The starting design was a 63-residue minibinder modelled against transmembrane protein 229B.

Target sequence: MASAEPLTALSRWYLYAIHGYFCEVMFTAAWEFVVNFNWKFPGVTSVWALFIYGTSILIVERMYLRLRGRCPLLVRCVIYTLWTYLWEFTTGFILRQFNACPWDYSQFDFDFMGLITLEYAVPWFCGALIMEQFIIRNTLRLRFDKDAEPGEPASPPALANGHVKTD

Starting binder sequence: QDRDDDRDERRFLRLFFSGYLEMVKHLKFDGGDDDDDDDVVLSFFESEADFLQDFLEEDDDDQ

Here is the predicted structure of the unmutated complex.
């Protein structure tokens, strides 16, 4: 039997969305604990965050594949951080036009339009490092177990009526 | 109204994450390397899936 095929882009997007959300929940809880001494986990983030993180990290994966072997890890993480700022500003600006942007940094000292803030440069850098070194690298190695789920039972393959030819 | 929107988002998130635990059960690493580190990574993904599922379900029970 040939080796299992790599995960599809949709499957990798799903994994990246899950992990982006997980990291946001953990980072927000840590931030609230350290800064505001809040022991409660913050509430649920917007559904839009899943799409934003999944797509952003999928693009970081593409950059990783092009940059690995060409530049050092720290340089790659700076590049990912700049991408994250661009993506955050773009998606936030679009969502703000629909009154749907779930974040607002206007209380920070070094924000720009409330959509991005320099105070998050270090967190974005650390997040990019974790995403590349732990999430992306492992996700590219993952496969589905081919023996776990055979193809669906053929419903009647037999209404073949020659449709194979008409394909 | 705002409470209805939050409830719908929580329900969507629970459905979105419910497939993750099942997906993780079917994942394996490529290649002939049976490395102990690979098992640790898969165990982390399983624990993460359990946490996220419980996190979203427990909040629903508290309404």
């Amino acid at each position: 039997m040939a080796s299992a095929e790599p995960l599809t882009a949709l499957s990798r997007w799903y994994l990246y969305a899950i992990h982006g959300y997980f990291c946001e929940v953990m980072f927000t809880a840590a931030w609230e604990f350290v800064v505001n001494f809040n022991w409660k986990f913050p509430g649920v983030t917007s559904v839009w965050a899943l799409f934003i993180y999944g797509t952003s990290i999928l693009i970081v994966e593409r950059m990783y594949l092009r940059l690995r072997g060409r530049c050092p890890l720290l340089v790659r993480c700076v590049i990912y951080t700049l991408w994250t700022y661009l993506w955050e500003f773009t998606t936030g600006f679009i969502l703000r036009q629909f009154n749907a942007c779930p974040w607002d940094y206007s209380q920070f000292d070094f924000d720009f339009m409330g959509l991005i803030t320099l105070e998050y440069a270090v967190p974005w850098f650390c997040g990019a490092l974790i995403m590349e070194q732990f999430i992306i690298r492992n996700t590219l190695r993952l496969r589905f177990d081919k023996d776990a789920e055979p193809g669906e039972p053929a419903s009647p393959p037999a209404l073949a009526n020659g449709h194979v030819k008409t394909d | 109204q705002d409470r209805d929107d939050d409830r719908d988002e929580r329900r969507f998130l629970r459905l979105f994450f419910s497939g993750y635990l099942e997906m993780v059960k079917h994942l394996k690493f490529d290649g002939g390397d049976d490395d102990d580190d690979d098992d640790v990574v898969l165990s982390f993904f399983e624990s993460e899936a359990d946490f996220l599922q419980d996190f979203l379900e427990e909040d629903d029970d508290d309404q």

The binder lay against the target with two helices and an intervening strand. Its first helix set L13, F16, F17, Y20 and M23 against a surface including target Y14, I18, Y21 and L50. Binder H26 to D30 paired with the backbone of target R141 to D145, while the second helix covered target H19, F22 and F134. All structures and changes in binding were computed, not measured. Each design was made from, and compared with, the best so far, termed the parent.

## Design 1: D30->E/F45->D

The predicted verdict on D30->E/F45->D was a greatly impaired binder. Binder D30 had formed a salt bridge with target R143, and F45 had rested against target H19 and F134. No reliable pose emerged. Burying a charge in place of a ring may have been costly, although the substitutions were not separated.

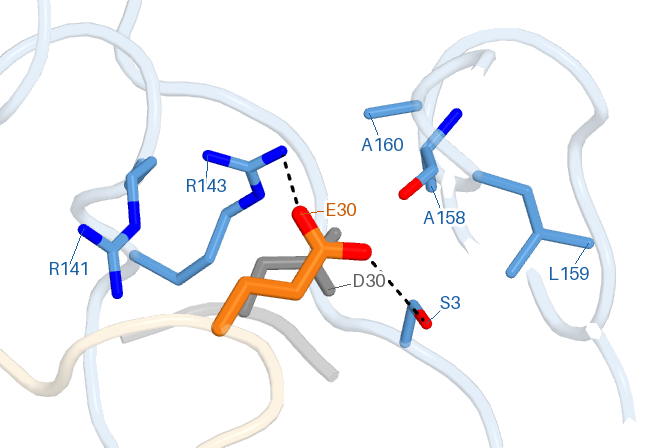
D30->E, with the old side chain gray, the new one orange, and target residues including R141 and R143 blue. In every panel, a dashed line is a polar contact in that particular model; the description keeps to bonds found in a majority of the models.

## Design 2: F29->E/D30->Q

For F29->E/D30->Q, the predicted affinity declined sharply. Binder F29 had lain against target N138, R141 and L142. The variant could not be placed with confidence, perhaps because it lacked both that ring and the neighbouring salt bridge.

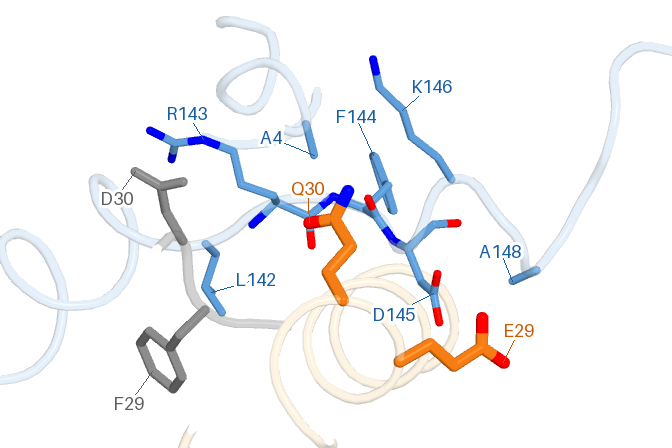
F29->E/D30->Q laid onto the parent's pose, near target L142, R143 and F144.

## Design 3: F44->W/L52->M

Against the parent, the modelled binding of F44->W/L52->M was judged about equivalent. Binder W44 still met target F134, and M52 added target V25 to the Y21 and F22 contacts. Losses elsewhere, at target L50 and R143, may have offset this. Neither substitution was retained.

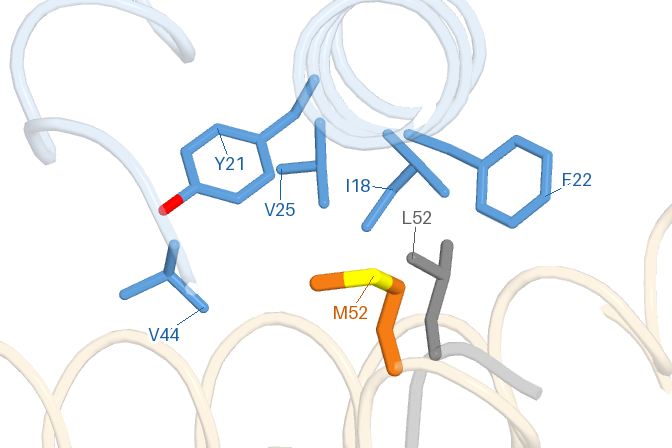
L52->M beside target Y21, F22 and V25.

## Design 4: F45->A/E48->M

The prediction flagged F45->A/E48->M as probably looser than the parent. Both binder positions had contacted target H19, E48 through a hydrogen bond. Alanine removed the ring and methionine the carboxylate, plausibly leaving the histidine poorly partnered, but no dependable pose showed this.

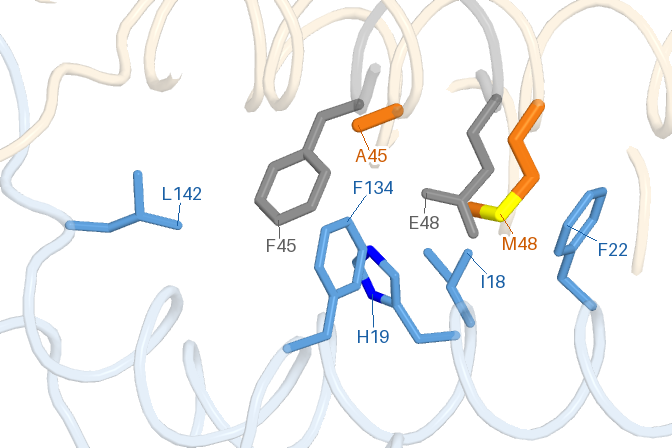
F45->A/E48->M beside target H19, F22 and F134.

## Design 5: F44->W/F45->I

F44->W/F45->I amounted to a predicted setback. Binder W44 stayed on target F134, whereas I45 lost that residue and only grazed target H19. Binder F17 also left target L50. Since W44 had been tolerated in design 3, losing the F45 ring was the likelier cause.

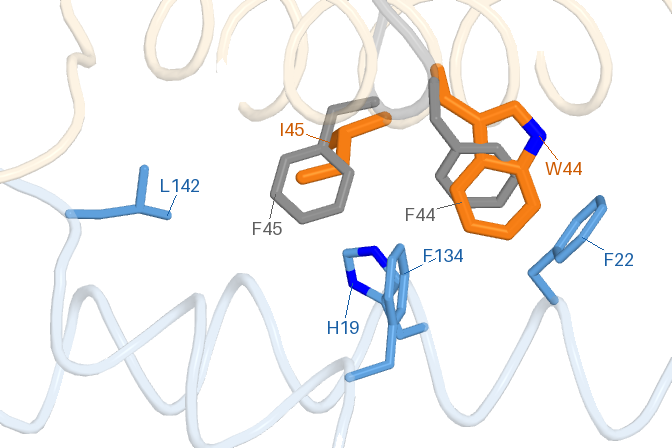
F44->W/F45->I with target H19, F22 and F134.

## Design 6: E48->G/L52->I

Swapping in E48->G/L52->I was expected to leave a much weaker binder. E48 had engaged target H19 and F22, and L52 target Y21 and F22. The new arrangement was uncertain, but glycine offered no side chain for hydrogen bonding and may have loosened the helix.

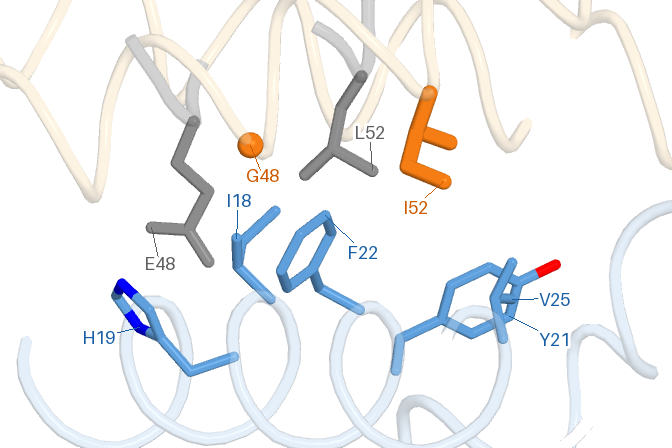
E48->G/L52->I near target H19, Y21 and F22.

## Design 7: R10->L/K28->V

R10->L/K28->V was computed to be a severely impaired binder. R10 had only brushed target V44, whereas K28 had paired with the backbone of target R143 and contacted target D145. The strand position seemed to have more to lose, but without a trustworthy pose the cause remained open.

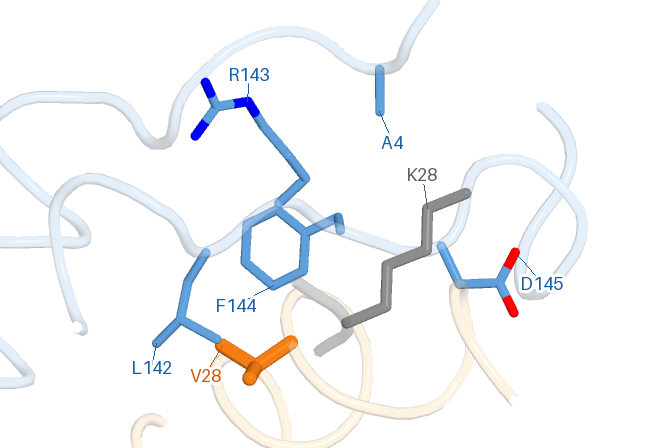
K28->V laid onto the parent's pose, near target R143 and D145.

## Design 8: K28->V/D30->E

With K28->V/D30->E, the modelled affinity fell steeply. Both binder positions had contacted target R143, and the variant found no convincing placement. Valine generally suits strands and glutamate preserved the charge, so simple chemistry did not explain the loss.

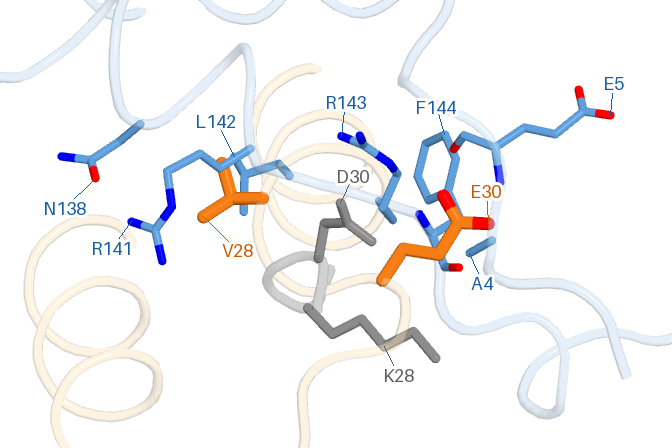
K28->V/D30->E laid onto the parent's pose, alongside target R141, L142 and R143.

## Design 9: R10->F/D59->E

The predicted binding of R10->F/D59->E was judged comparable to the parent's. Binder F10 made fuller contact with target V44, to no evident benefit, and position 59 had no stable target contact before or after. The parent was kept.

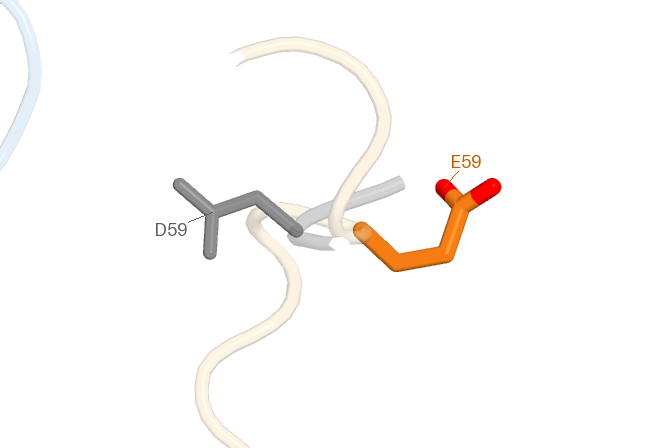
D59->E, with no target residue near enough to be drawn.

## Design 10: F17->S/D38->S

F17->S/D38->S emerged from prediction as probably indistinguishable from the parent. Binder F17 had contacted target I18, Y21 and L50, while serine merely skimmed the first, suggesting that the ring was dispensable. Binder D38 lost its salt bridge to target R141, but binder D35 formed one instead, possibly compensating. The substitutions were not kept.

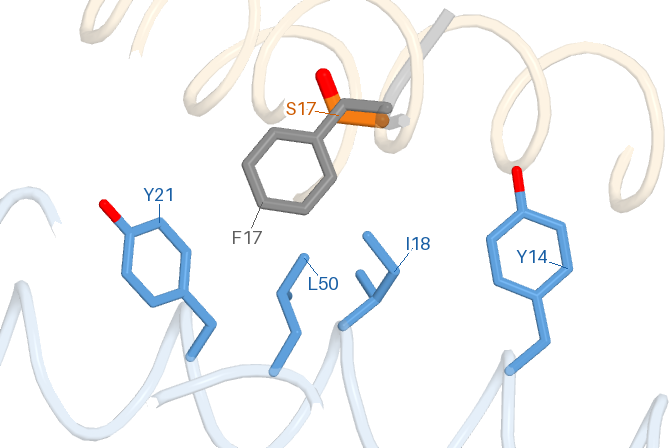
F17->S facing target I18, Y21 and L50.

## Design 11: R10->L/L21->K

R10->L/L21->K represented a predicted improvement and became the parent. Binder L10 settled against target V44, a reasonable hydrophobic match, although binder F17 lost target L50 and binder Y20 stopped packing against target Y14. Position 21 remained off the interface, where lysine may have suited solvent better. Either substitution could have helped, and the result cast further suspicion on K28->V in design 7.

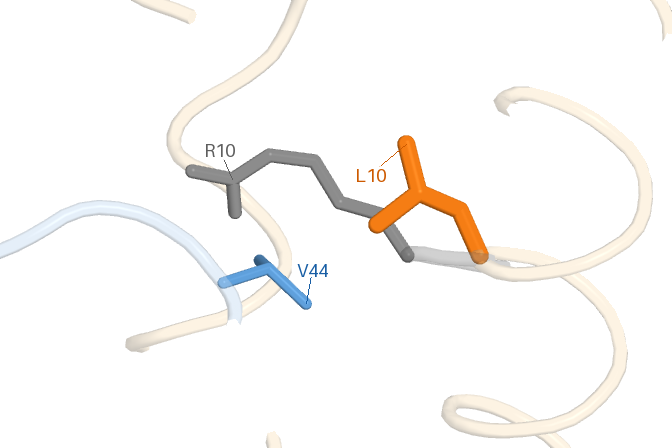
R10->L beside target V44.

## Design 12: Y20->V/M23->H

Introducing Y20->V/M23->H was expected to weaken binding greatly. Binder Y20 had contacted target L15 and I18, and M23 had nestled among target S11, Y14, L15 and F144. No reliable pose was obtained; a shorter side chain and a more polar one probably filled this largely hydrophobic region poorly.

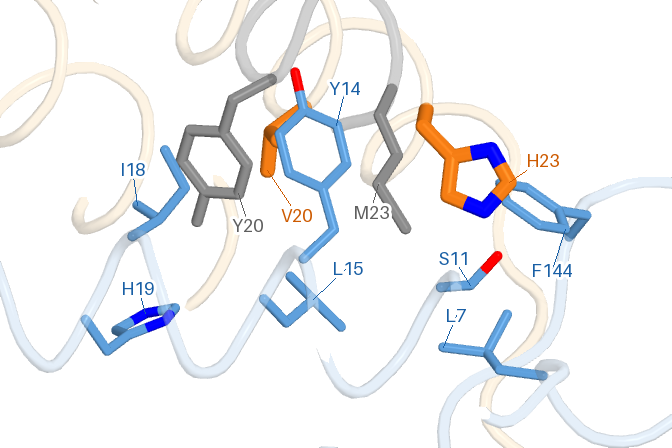
Y20->V/M23->H laid onto the parent's pose, among target Y14, L15, I18 and F144.

## Design 13: E9->R/L27->P

The computed verdict on E9->R/L27->P was a far poorer binder. E9 had hydrogen-bonded to the backbone of target V47, and L27 had rested on target L7, L142 and F144. Proline could have distorted the binder's strand, but the pose was unresolved and the charge reversal may also have mattered.

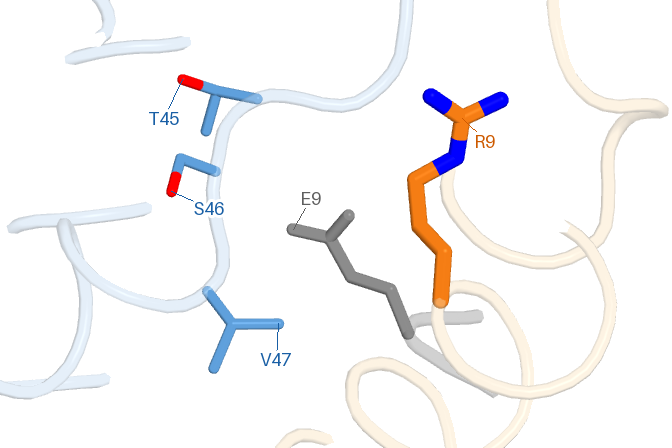
E9->R laid onto the parent's pose, near target T45, S46 and V47.

## Design 14: D30->Y/L56->V

For D30->Y/L56->V, the predicted affinity improved, and both substitutions were carried forward. Binder Y30 gave up the salt bridge but still lay against target R143, kept the backbone hydrogen bond to target R141, and reached target S3 and A4. Binder K28 also gained target A2. As position 56 remained marginal to target V44, the tyrosine's broader packing was the likelier explanation.

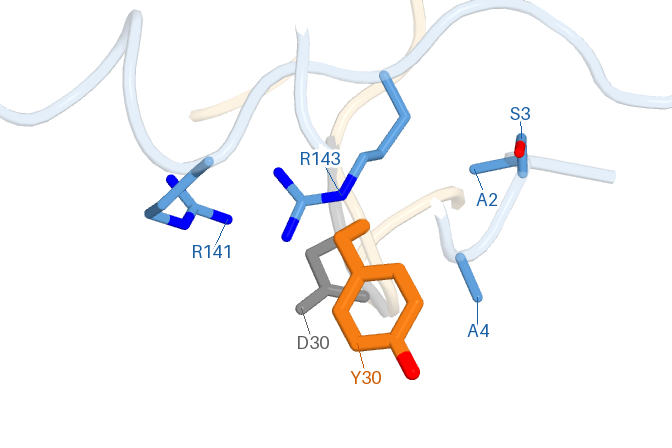
D30->Y among target S3, A4, R141 and R143.

## Design 15: F55->L/D59->A

The modelled binding of F55->L/D59->A was judged better, making it the new parent. Binder L55 kept target V25 and V44 while exchanging target P42 for G43, and A59 met target V44 as the parent's aspartate had. Binder L13 traded target L50 for Y21. Compact, uncharged side chains may have suited this target loop, though the contacts changed too little to settle the matter.

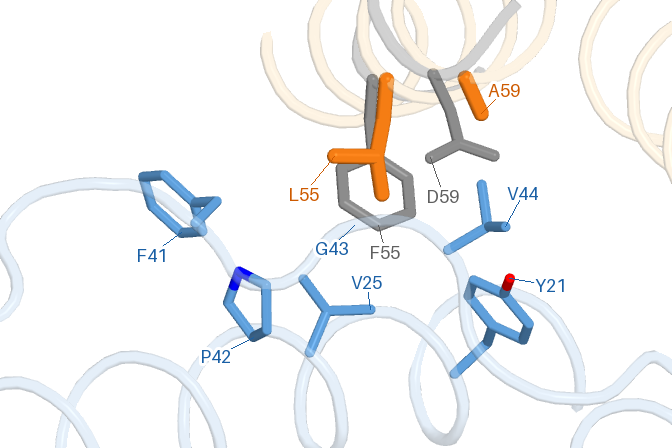
F55->L/D59->A near target V25, P42, G43 and V44.

## Design 16: D6->I/K28->Q

The prediction marked D6->I/K28->Q as probably no different from the parent, which was retained. Binder position 6 stayed clear of the interface. Q28 preserved the lysine's contacts and added a hydrogen bond to the backbone of target A2, suggesting that a positive charge was unnecessary there.

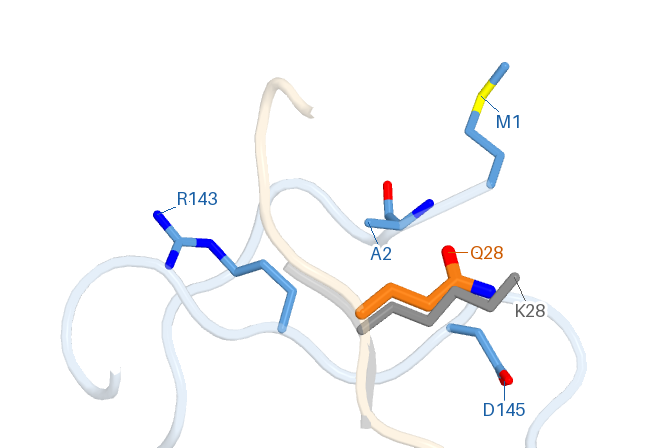
K28->Q with target A2, R143 and D145.

## The resulting binder

Design 15 was the best overall, carrying R10->L/L21->K/D30->Y/F55->L/L56->V/D59->A. It was predicted to bind far better than the starting design, with a confidently modelled interface.

Final binder sequence: QDRDDDRDELRFLRLFFSGYKEMVKHLKFYGGDDDDDDDVVLSFFESEADFLQDLVEEADDDQ

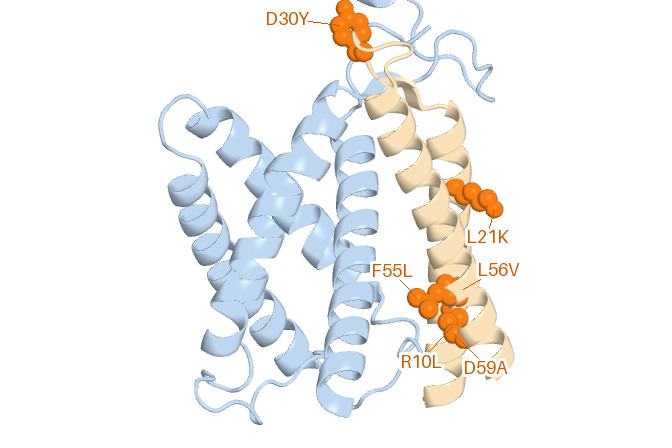
The final complex, with the target pale blue, the binder pale orange and side chains differing from the start as orange spheres.

The predictions favored two helices with largely hydrophobic faces, joined by a strand paired with the target, although paired substitutions left each position's role an inference. On the binder's first helix, this meant bulky Y20 and M23 around target L15, alongside the unvaried F16, and leucine at 10 against target V44. Along the binder's strand and adjoining loop, it meant hydrophobic L27 and F29, a long polar side chain at 28, and tyrosine at 30. On its second helix, it meant aromatic F45 and hydrogen-bonding E48 at target H19, with aliphatic L55 and A59 near target V44. Binder positions 17, 38 and 44 tolerated some change, as did 52 with methionine. The predictions disfavored designs with proline at 27, valine at 28 or glutamate at 29, and those that gave up the Y20 and M23 pair, the ring at 45 or the carboxylate at 48.